# Mutating a nanobody against a polyketide cyclase

The target is a polyketide cyclase from Intrasporangiaceae.

Target sequence: MFTLTRESALPPAELWQRLAALGDHADSVPLTTTIADPGAPAPGWRFTARTALGPLRFDDSMFVEEWEPPRRWRVRKTGFLKGWAEAVVTPTAGGSRLTWTEELWFELPGLTGVTRRVGDVLGPLIFGPVVNRLARADR

Starting nanobody, numbered sequentially: EVQLVESGGGQVETGGSLRLSCQASGSTSSIEVMAWFRQRPGKEREFVATIDIGSGSTTYGSSVKGRFTISRDNAKSTVYLQMNSLKPEDTAVYYCYAELKKGQSWGQGTQVTVSS

A model of the two together, with the target as the first chain:
Amino acid sequence: MFTLTRESALPPAELWQRLAALGDHADSVPLTTTIADPGAPAPGWRFTARTALGPLRFDDSMFVEEWEPPRRWRVRKTGFLKGWAEAVVTPTAGGSRLTWTEELWFELPGLTGVTRRVGDVLGPLIFGPVVNRLARADR
Amino acid sequence: EVQLVESGGGQVETGGSLRLSCQASGSTSSIEVMAWFRQRPGKEREFVATIDIGSGSTTYGSSVKGRFTISRDNAKSTVYLQMNSLKPEDTAVYYCYAELKKGQSWGQGTQVTVSS
């Protein structure tokens, strides 16, 4: 697994609002739309990030394991990528801190452990920009 | 479609153990993940445990880690929840959950009651 930590000038409540908008995260990712259950996130609530690259379509399906507003959530990844992601908001003197912890793998028979190690190395590169965007206080 | 049937609920004294079972039927090859959730009296539903069907990877809620064990028997399309060192706060309706390639399925729930 890997952990990304970012300091943010956002107040904790505002950072939480961005993180809690699981159905709206596609707005920050090109070519991606979100398909989500009705209502607000809660344990068992599902969502899918669908990315389209011409005729190719990639669904990254997830469901909420833990939902602890206003500071923490955890989701289970069940689609193309397997694993889980956790986001934690901590108040700081300068605003807030986002702690993002994630484990990723692909299902490859006999090689799932290897893909998990690859996820540990590549995951920060893939999710670093996402976490940076969520933590940025731009106007 | 997938149907889920829980069993093994009941009443047990504090410190005791129970094993819940959840048998899946129907299009069971579509199951990606199975999990247990519970709803305690007057509380929102909460996460208990998850098992990835392909890899066998497991995750536990903080209140049950070290006491509960999720396991699977893929040949029987069944997952289990071994609950040890039970406490009164574990009293809840326990729901089996399956995440499918498309969609999800919930069991009807089984009552677990832990007496003092």

Every structure and outcome here is a computed prediction, and none has been measured.

## 1. What does changing glutamate 99 to aspartate in CDR3 do?

It is predicted to strengthen binding. Glu99 rests against the target's Arg46, Phe63 and Thr78. Asp99 keeps those contacts and adds a salt bridge to Arg46 and a hydrogen bond to Thr78, probably because the shorter side chain places its charge better. Elsewhere, binder Asp52 gains a salt bridge to target Lys82, while binder Val33 loses touch with target Arg76. This variant becomes the baseline.

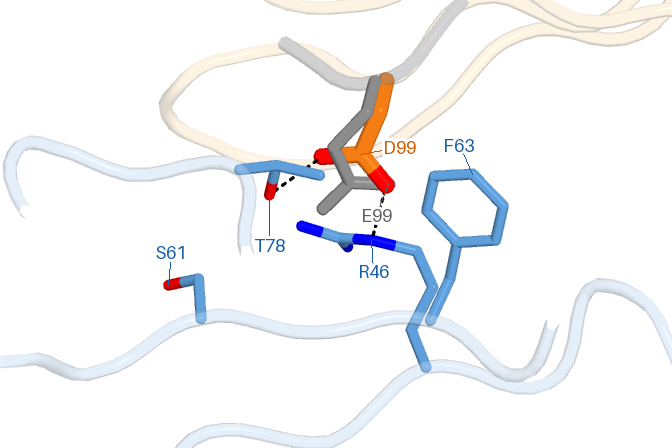
Glutamate 99 (gray) to aspartate (orange), with target Arg46, Ser61, Phe63 and Thr78 in blue. Each close-up shows one of several predicted models, with close polar atoms joined by dashes; a bond that most other predictions lack is treated as absent in the text.

## 2. What about serine 55 to lysine, tyrosine 97 to phenylalanine and glycine 103 to serine?

Together they are predicted to weaken binding greatly. In the baseline, CDR3's Tyr97 lies against target Phe63, while Ser55 in CDR2 and Gly103 in CDR3 only graze target Glu107 and Arg46, respectively. The model cannot place the variant reliably, and no single mutation can be blamed. All three are dropped.

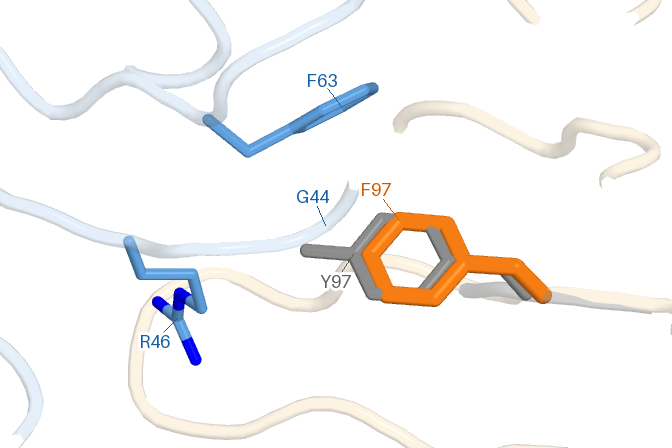
Tyrosine 97 to phenylalanine, with target Gly44, Arg46 and Phe63.

## 3. How do threonine 50 to proline, tyrosine 97 to arginine and leucine 100 to isoleucine fare?

This variant is far less likely to bind, by the model, and is set aside. No dependable complex emerges. Proline lacks the hydroxyl of CDR2's Thr50, which hydrogen-bonds to target Glu65, and arginine replaces an aromatic neighbor of target Phe63 with a charge. Either could matter more than changing CDR3's Leu100, which only brushes target Arg46, but their effects are not separated.

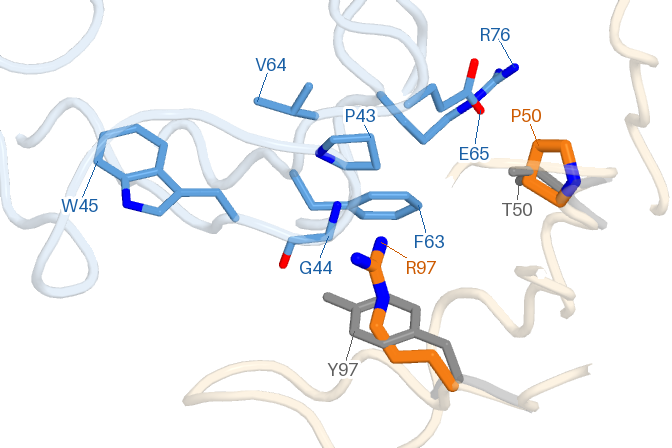
Tyrosine 97 to arginine and threonine 50 to proline, overlaid on the baseline pose near target Gly44, Phe63, Glu65 and Arg76.

## 4. What follows from aspartate 99 to tryptophan?

Binding is predicted to diminish sharply, so Asp99 stays. Tryptophan cannot supply the salt bridge to target Arg46, and its bulk may fit poorly beside target Phe63 and Thr78, though there is no trustworthy structure to check.

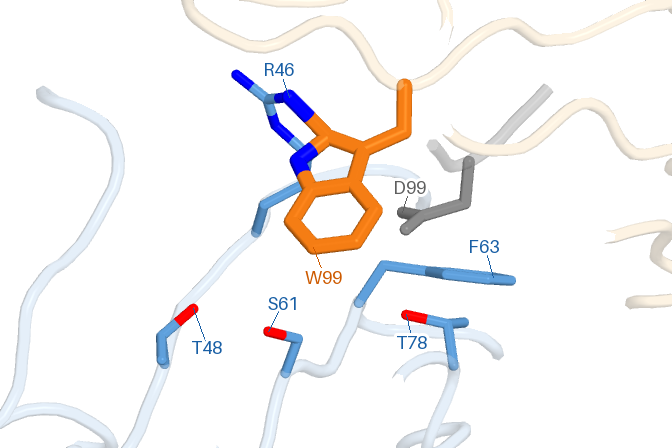
Aspartate 99 to tryptophan, with target Arg46, Phe63 and Thr78.

## 5. How does glutamine 104 to threonine in CDR3 turn out?

It is predicted to weaken binding and is not kept. Both side chains lie against target Arg46. Binder Thr50 gains contact with target Phe63, and binder Tyr97 hydrogen-bonds to the backbone of target Gly44, but the nanobody's framework Arg45 loses its hydrogen bond to the backbone of target Pro43. That loss may outweigh the gains.

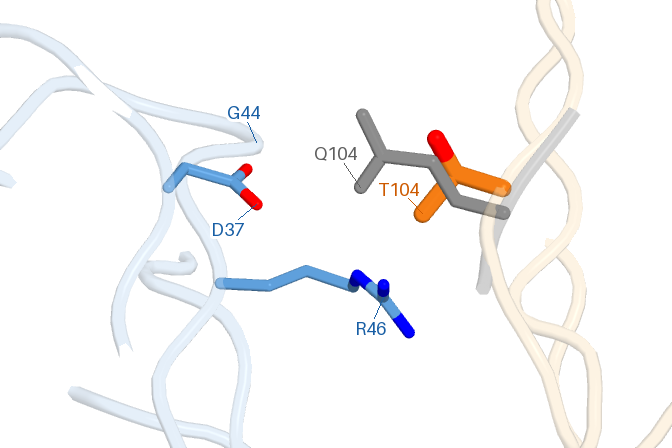
Glutamine 104 to threonine, with target Asp37, Gly44 and Arg46.

## 6. What does isoleucine 31 to glycine in CDR1 do?

The mutation is predicted to boost binding and joins the baseline. Neither residue holds a steady contact with the target here, but the backbone of binder Leu100 gains a hydrogen bond to target Arg46. The effect seems indirect, perhaps because flexible glycine lets the loops settle differently.

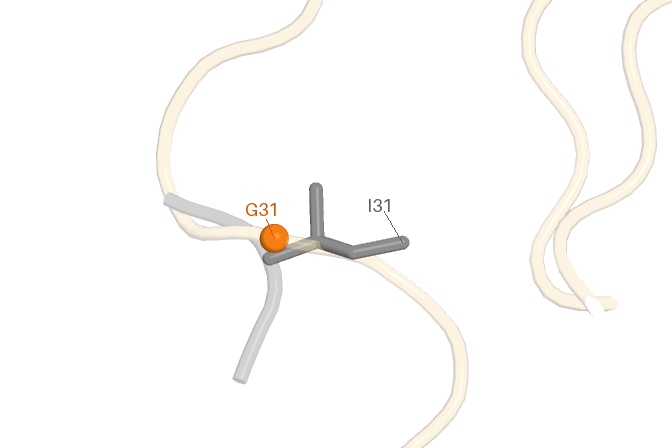
Isoleucine 31 to glycine, with no target residue near enough to draw.

## 7. What about valine 33 to threonine in CDR1?

By the model, this variant is much less likely to bind, and the baseline stands. Threonine resembles valine in shape but carries a hydroxyl. Both sit against target Phe63 and Thr78, and binder Tyr97 gains contact with target Gly44, so the contacts do not explain the drop. A hydroxyl buried without a partner is one possibility.

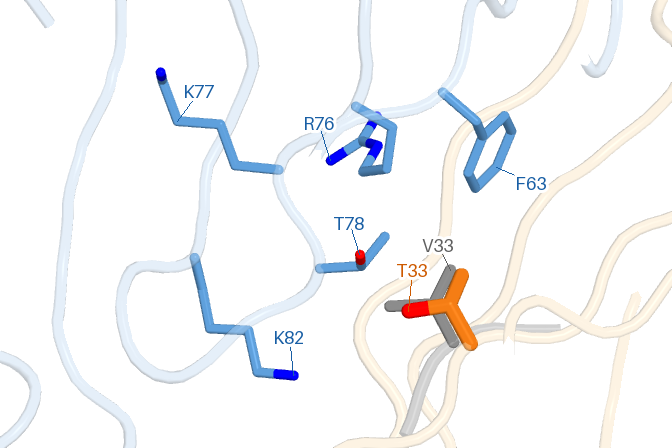
Valine 33 to threonine, with target Phe63, Arg76, Thr78 and Lys82.

## 8. What happens with serine 29 to tryptophan, valine 33 to threonine and leucine 100 to serine?

The combination is predicted to strengthen binding and becomes the baseline. Thr33 keeps valine's contacts, reaches target Arg76 and hydrogen-bonds to target Lys82. In CDR2, Asp52 and Ser57 come to rest on target Trp105. Binder position 100 loses its backbone bond to target Arg46, and position 29 in CDR1 has no lasting contact before or after.

Since Thr33 alone fares badly, one or both companions may reshape the loops so that its hydroxyl finds a partner.

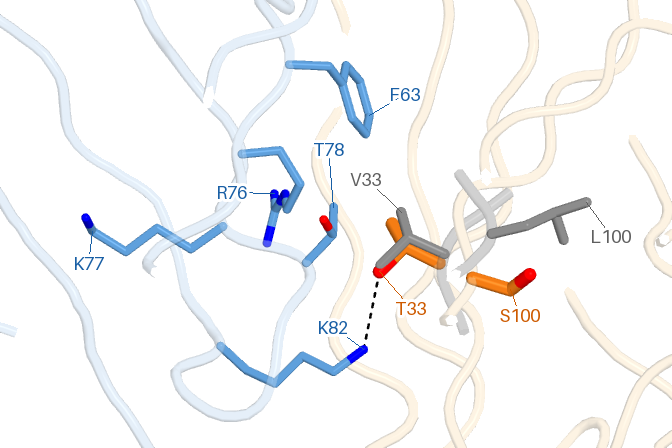
Valine 33 to threonine and leucine 100 to serine, with target Phe63, Arg76, Thr78 and Lys82.

## 9. How does aspartate 99 to tyrosine fare?

It is predicted to weaken binding severely and is discarded. Tyrosine touches target Arg46, Ser61, Phe63 and Thr78, but makes neither aspartate's salt bridge nor its hydrogen bond. Binder Thr33 also loses its bond to target Lys82, and binder Asp52 and Ser57 leave target Trp105. Alongside the glutamate and tryptophan results, this suggests that position 99 needs both small size and negative charge.

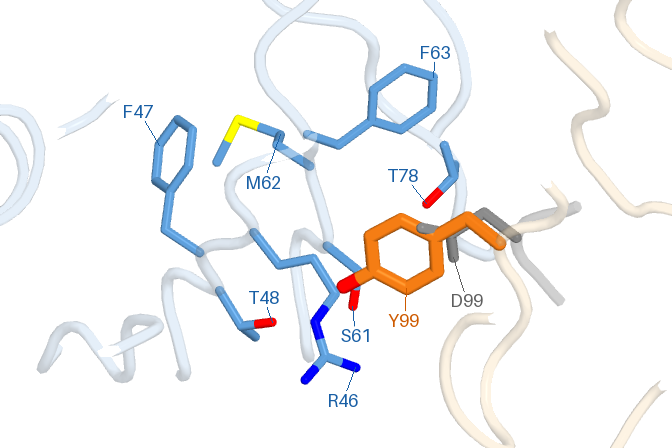
Aspartate 99 to tyrosine, with target Arg46, Ser61, Phe63 and Thr78.

## 10. What comes of glycine 103 to arginine?

The nanobody is more likely to bind, by the model, and Arg103 is carried forward. Like glycine, it only skims target Arg46. The gains appear at binder Lys101, which now hydrogen-bonds through its backbone to target Arg46 and Ser61 and touches target Gly79. Replacing glycine may steady CDR3 in a shape that suits this surface.

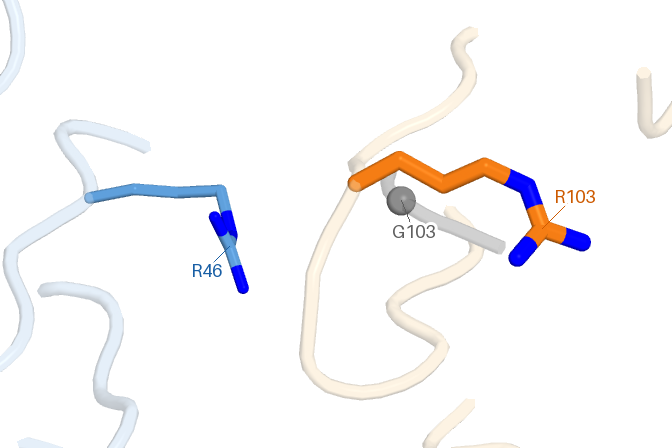
Glycine 103 to arginine, with target Arg46.

## 11. What do aspartate 52 to proline, threonine 59 to leucine and arginine 103 to serine do?

They are predicted to diminish binding greatly, and none is kept. The model finds no convincing placement. In CDR2, proline cannot replace Asp52's salt bridge to target Lys82, and leucine's side chain cannot hydrogen-bond to target Arg74 and Arg76 as Thr59 does. The newly adopted Arg103 goes too. Any of these losses could contribute.

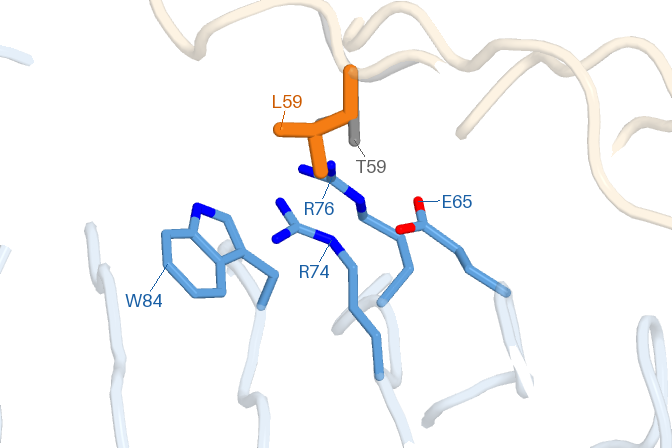
Threonine 59 to leucine, overlaid on the baseline pose near target Glu65, Arg74, Arg76 and Trp84.

## 12. How does alanine 35 to arginine in CDR1 turn out?

This variant is far less likely to bind, by the model, so alanine remains. Ala35 lies just within reach of target Phe63. A long, charged side chain probably crowds that aromatic patch, although the variant's position on the target is too uncertain to show it.

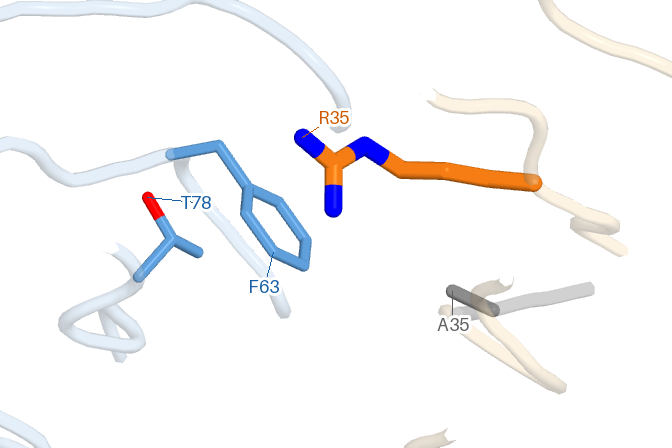
Alanine 35 to arginine, with target Phe63 and Thr78.

## 13. What about threonine 50 to glutamine?

Binding is predicted to weaken greatly, leaving the baseline unchanged. Thr50 hydrogen-bonds to target Glu65 and lies against target Arg76, whereas the variant yields no reliable complex. Glutamine can also form hydrogen bonds, so polarity alone seems insufficient, and threonine's short reach may be what fits.

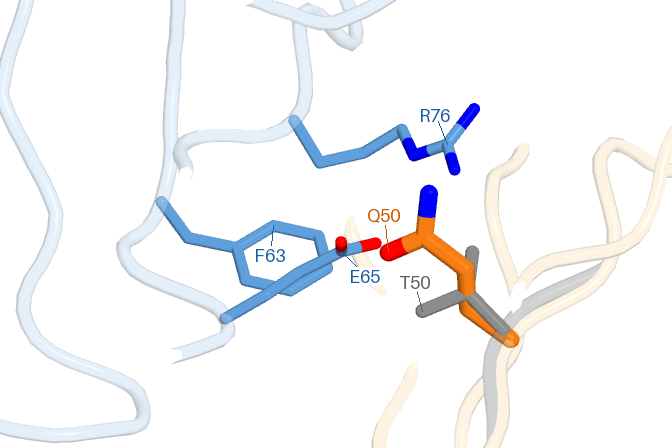
Threonine 50 to glutamine, overlaid on the baseline pose near target Phe63, Glu65 and Arg76.

## 14. What follows from glutamine 104 to aspartate?

It is predicted to diminish binding sharply, and Gln104 stays. Aspartate gains a salt bridge to target Arg46 but lacks the hydrogen bond that glutamine now makes to the backbone of target Gly44. Arg46 also loses its packing with binder Asp99 and its bond to the backbone of binder Lys101, suggesting that the new acid competes for an arginine already in use. Farther off, binder Ser55 leaves target Trp105, and binder Asp52 nears the like charge of target Glu107.

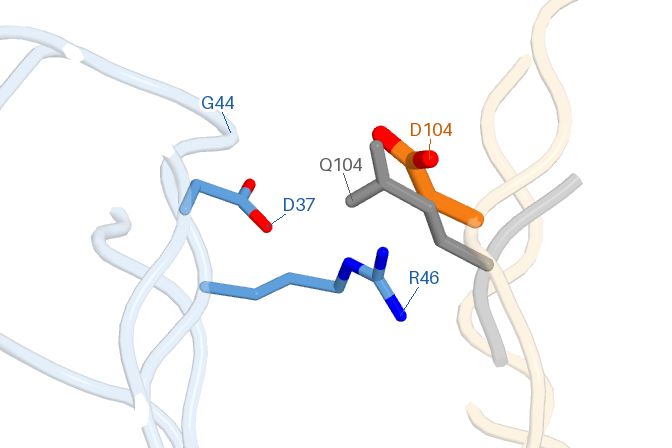
Glutamine 104 to aspartate, with target Asp37, Gly44 and Arg46.

## 15. What does serine 55 to leucine do?

The mutation is predicted to weaken binding and is dropped. Leucine keeps serine's contact with target Trp105 and also reaches target Thr112. However, binder Ser57 comes off Trp105, and binder Thr59 loses its hydrogen bond to target Arg74. The larger side chain may nudge the rest of CDR2 out of place.

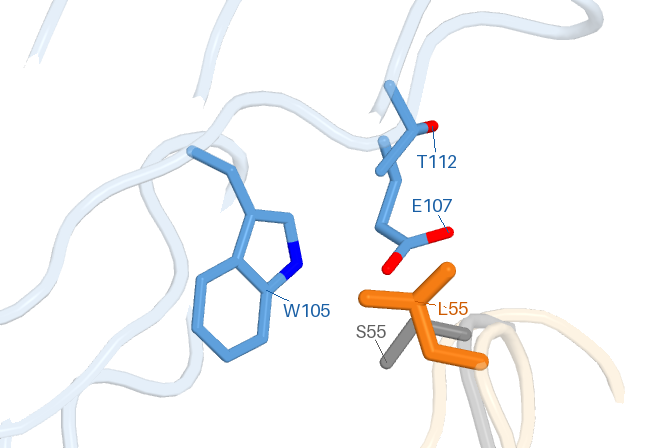
Serine 55 to leucine, with target Trp105, Glu107 and Thr112.

## Which design comes out best?

Variant 10 does, and by the model it is far more likely to bind than the starting nanobody. It carries serine 29 to tryptophan, isoleucine 31 to glycine, valine 33 to threonine, glutamate 99 to aspartate, leucine 100 to serine and glycine 103 to arginine. Its interface is predicted with confidence.

Final sequence: EVQLVESGGGQVETGGSLRLSCQASGSTWSGETMAWFRQRPGKEREFVATIDIGSGSTTYGSSVKGRFTISRDNAKSTVYLQMNSLKPEDTAVYYCYADSKKRQSWGQGTQVTVSS

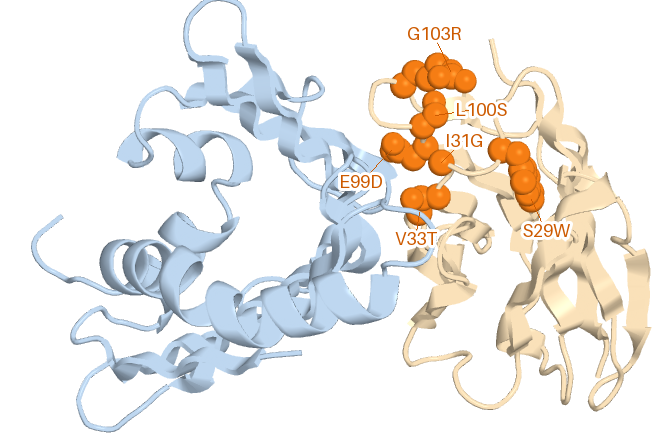
The final complex, with the target pale blue, the binder pale orange and the side chains that differ from the start as orange spheres.

## What does this target want from a binder?

The predictions favor aromatic side chains around target Phe63 and Gly44, supplied by binder Phe37, Tyr97 and Trp106, with short polar residues meeting the nearby charges. Binder position 99 is best served by aspartate, paired with target Arg46 and Thr78, and position 104 by glutamine, reaching the backbone of target Gly44.

In CDR2, they favor keeping Thr50 for target Glu65, Asp52 for target Lys82, Thr59 for target Arg74 and Arg76, and serines at 55 and 57 against target Trp105. Binder Thr33 also engages Lys82, but is favored only in the company of its companion mutations. Loop shape appears to count too: binder Gly31 and Arg103 each bring backbone hydrogen bonds elsewhere, and in the final design Gly31's own backbone bonds to target Lys82.

The predictions argue against bulky replacements at binder positions 35, 55 and 99, a longer side chain at 50, and a second acid at 104 beside target Arg46. A new contact seems to be worth little when it displaces an established polar network.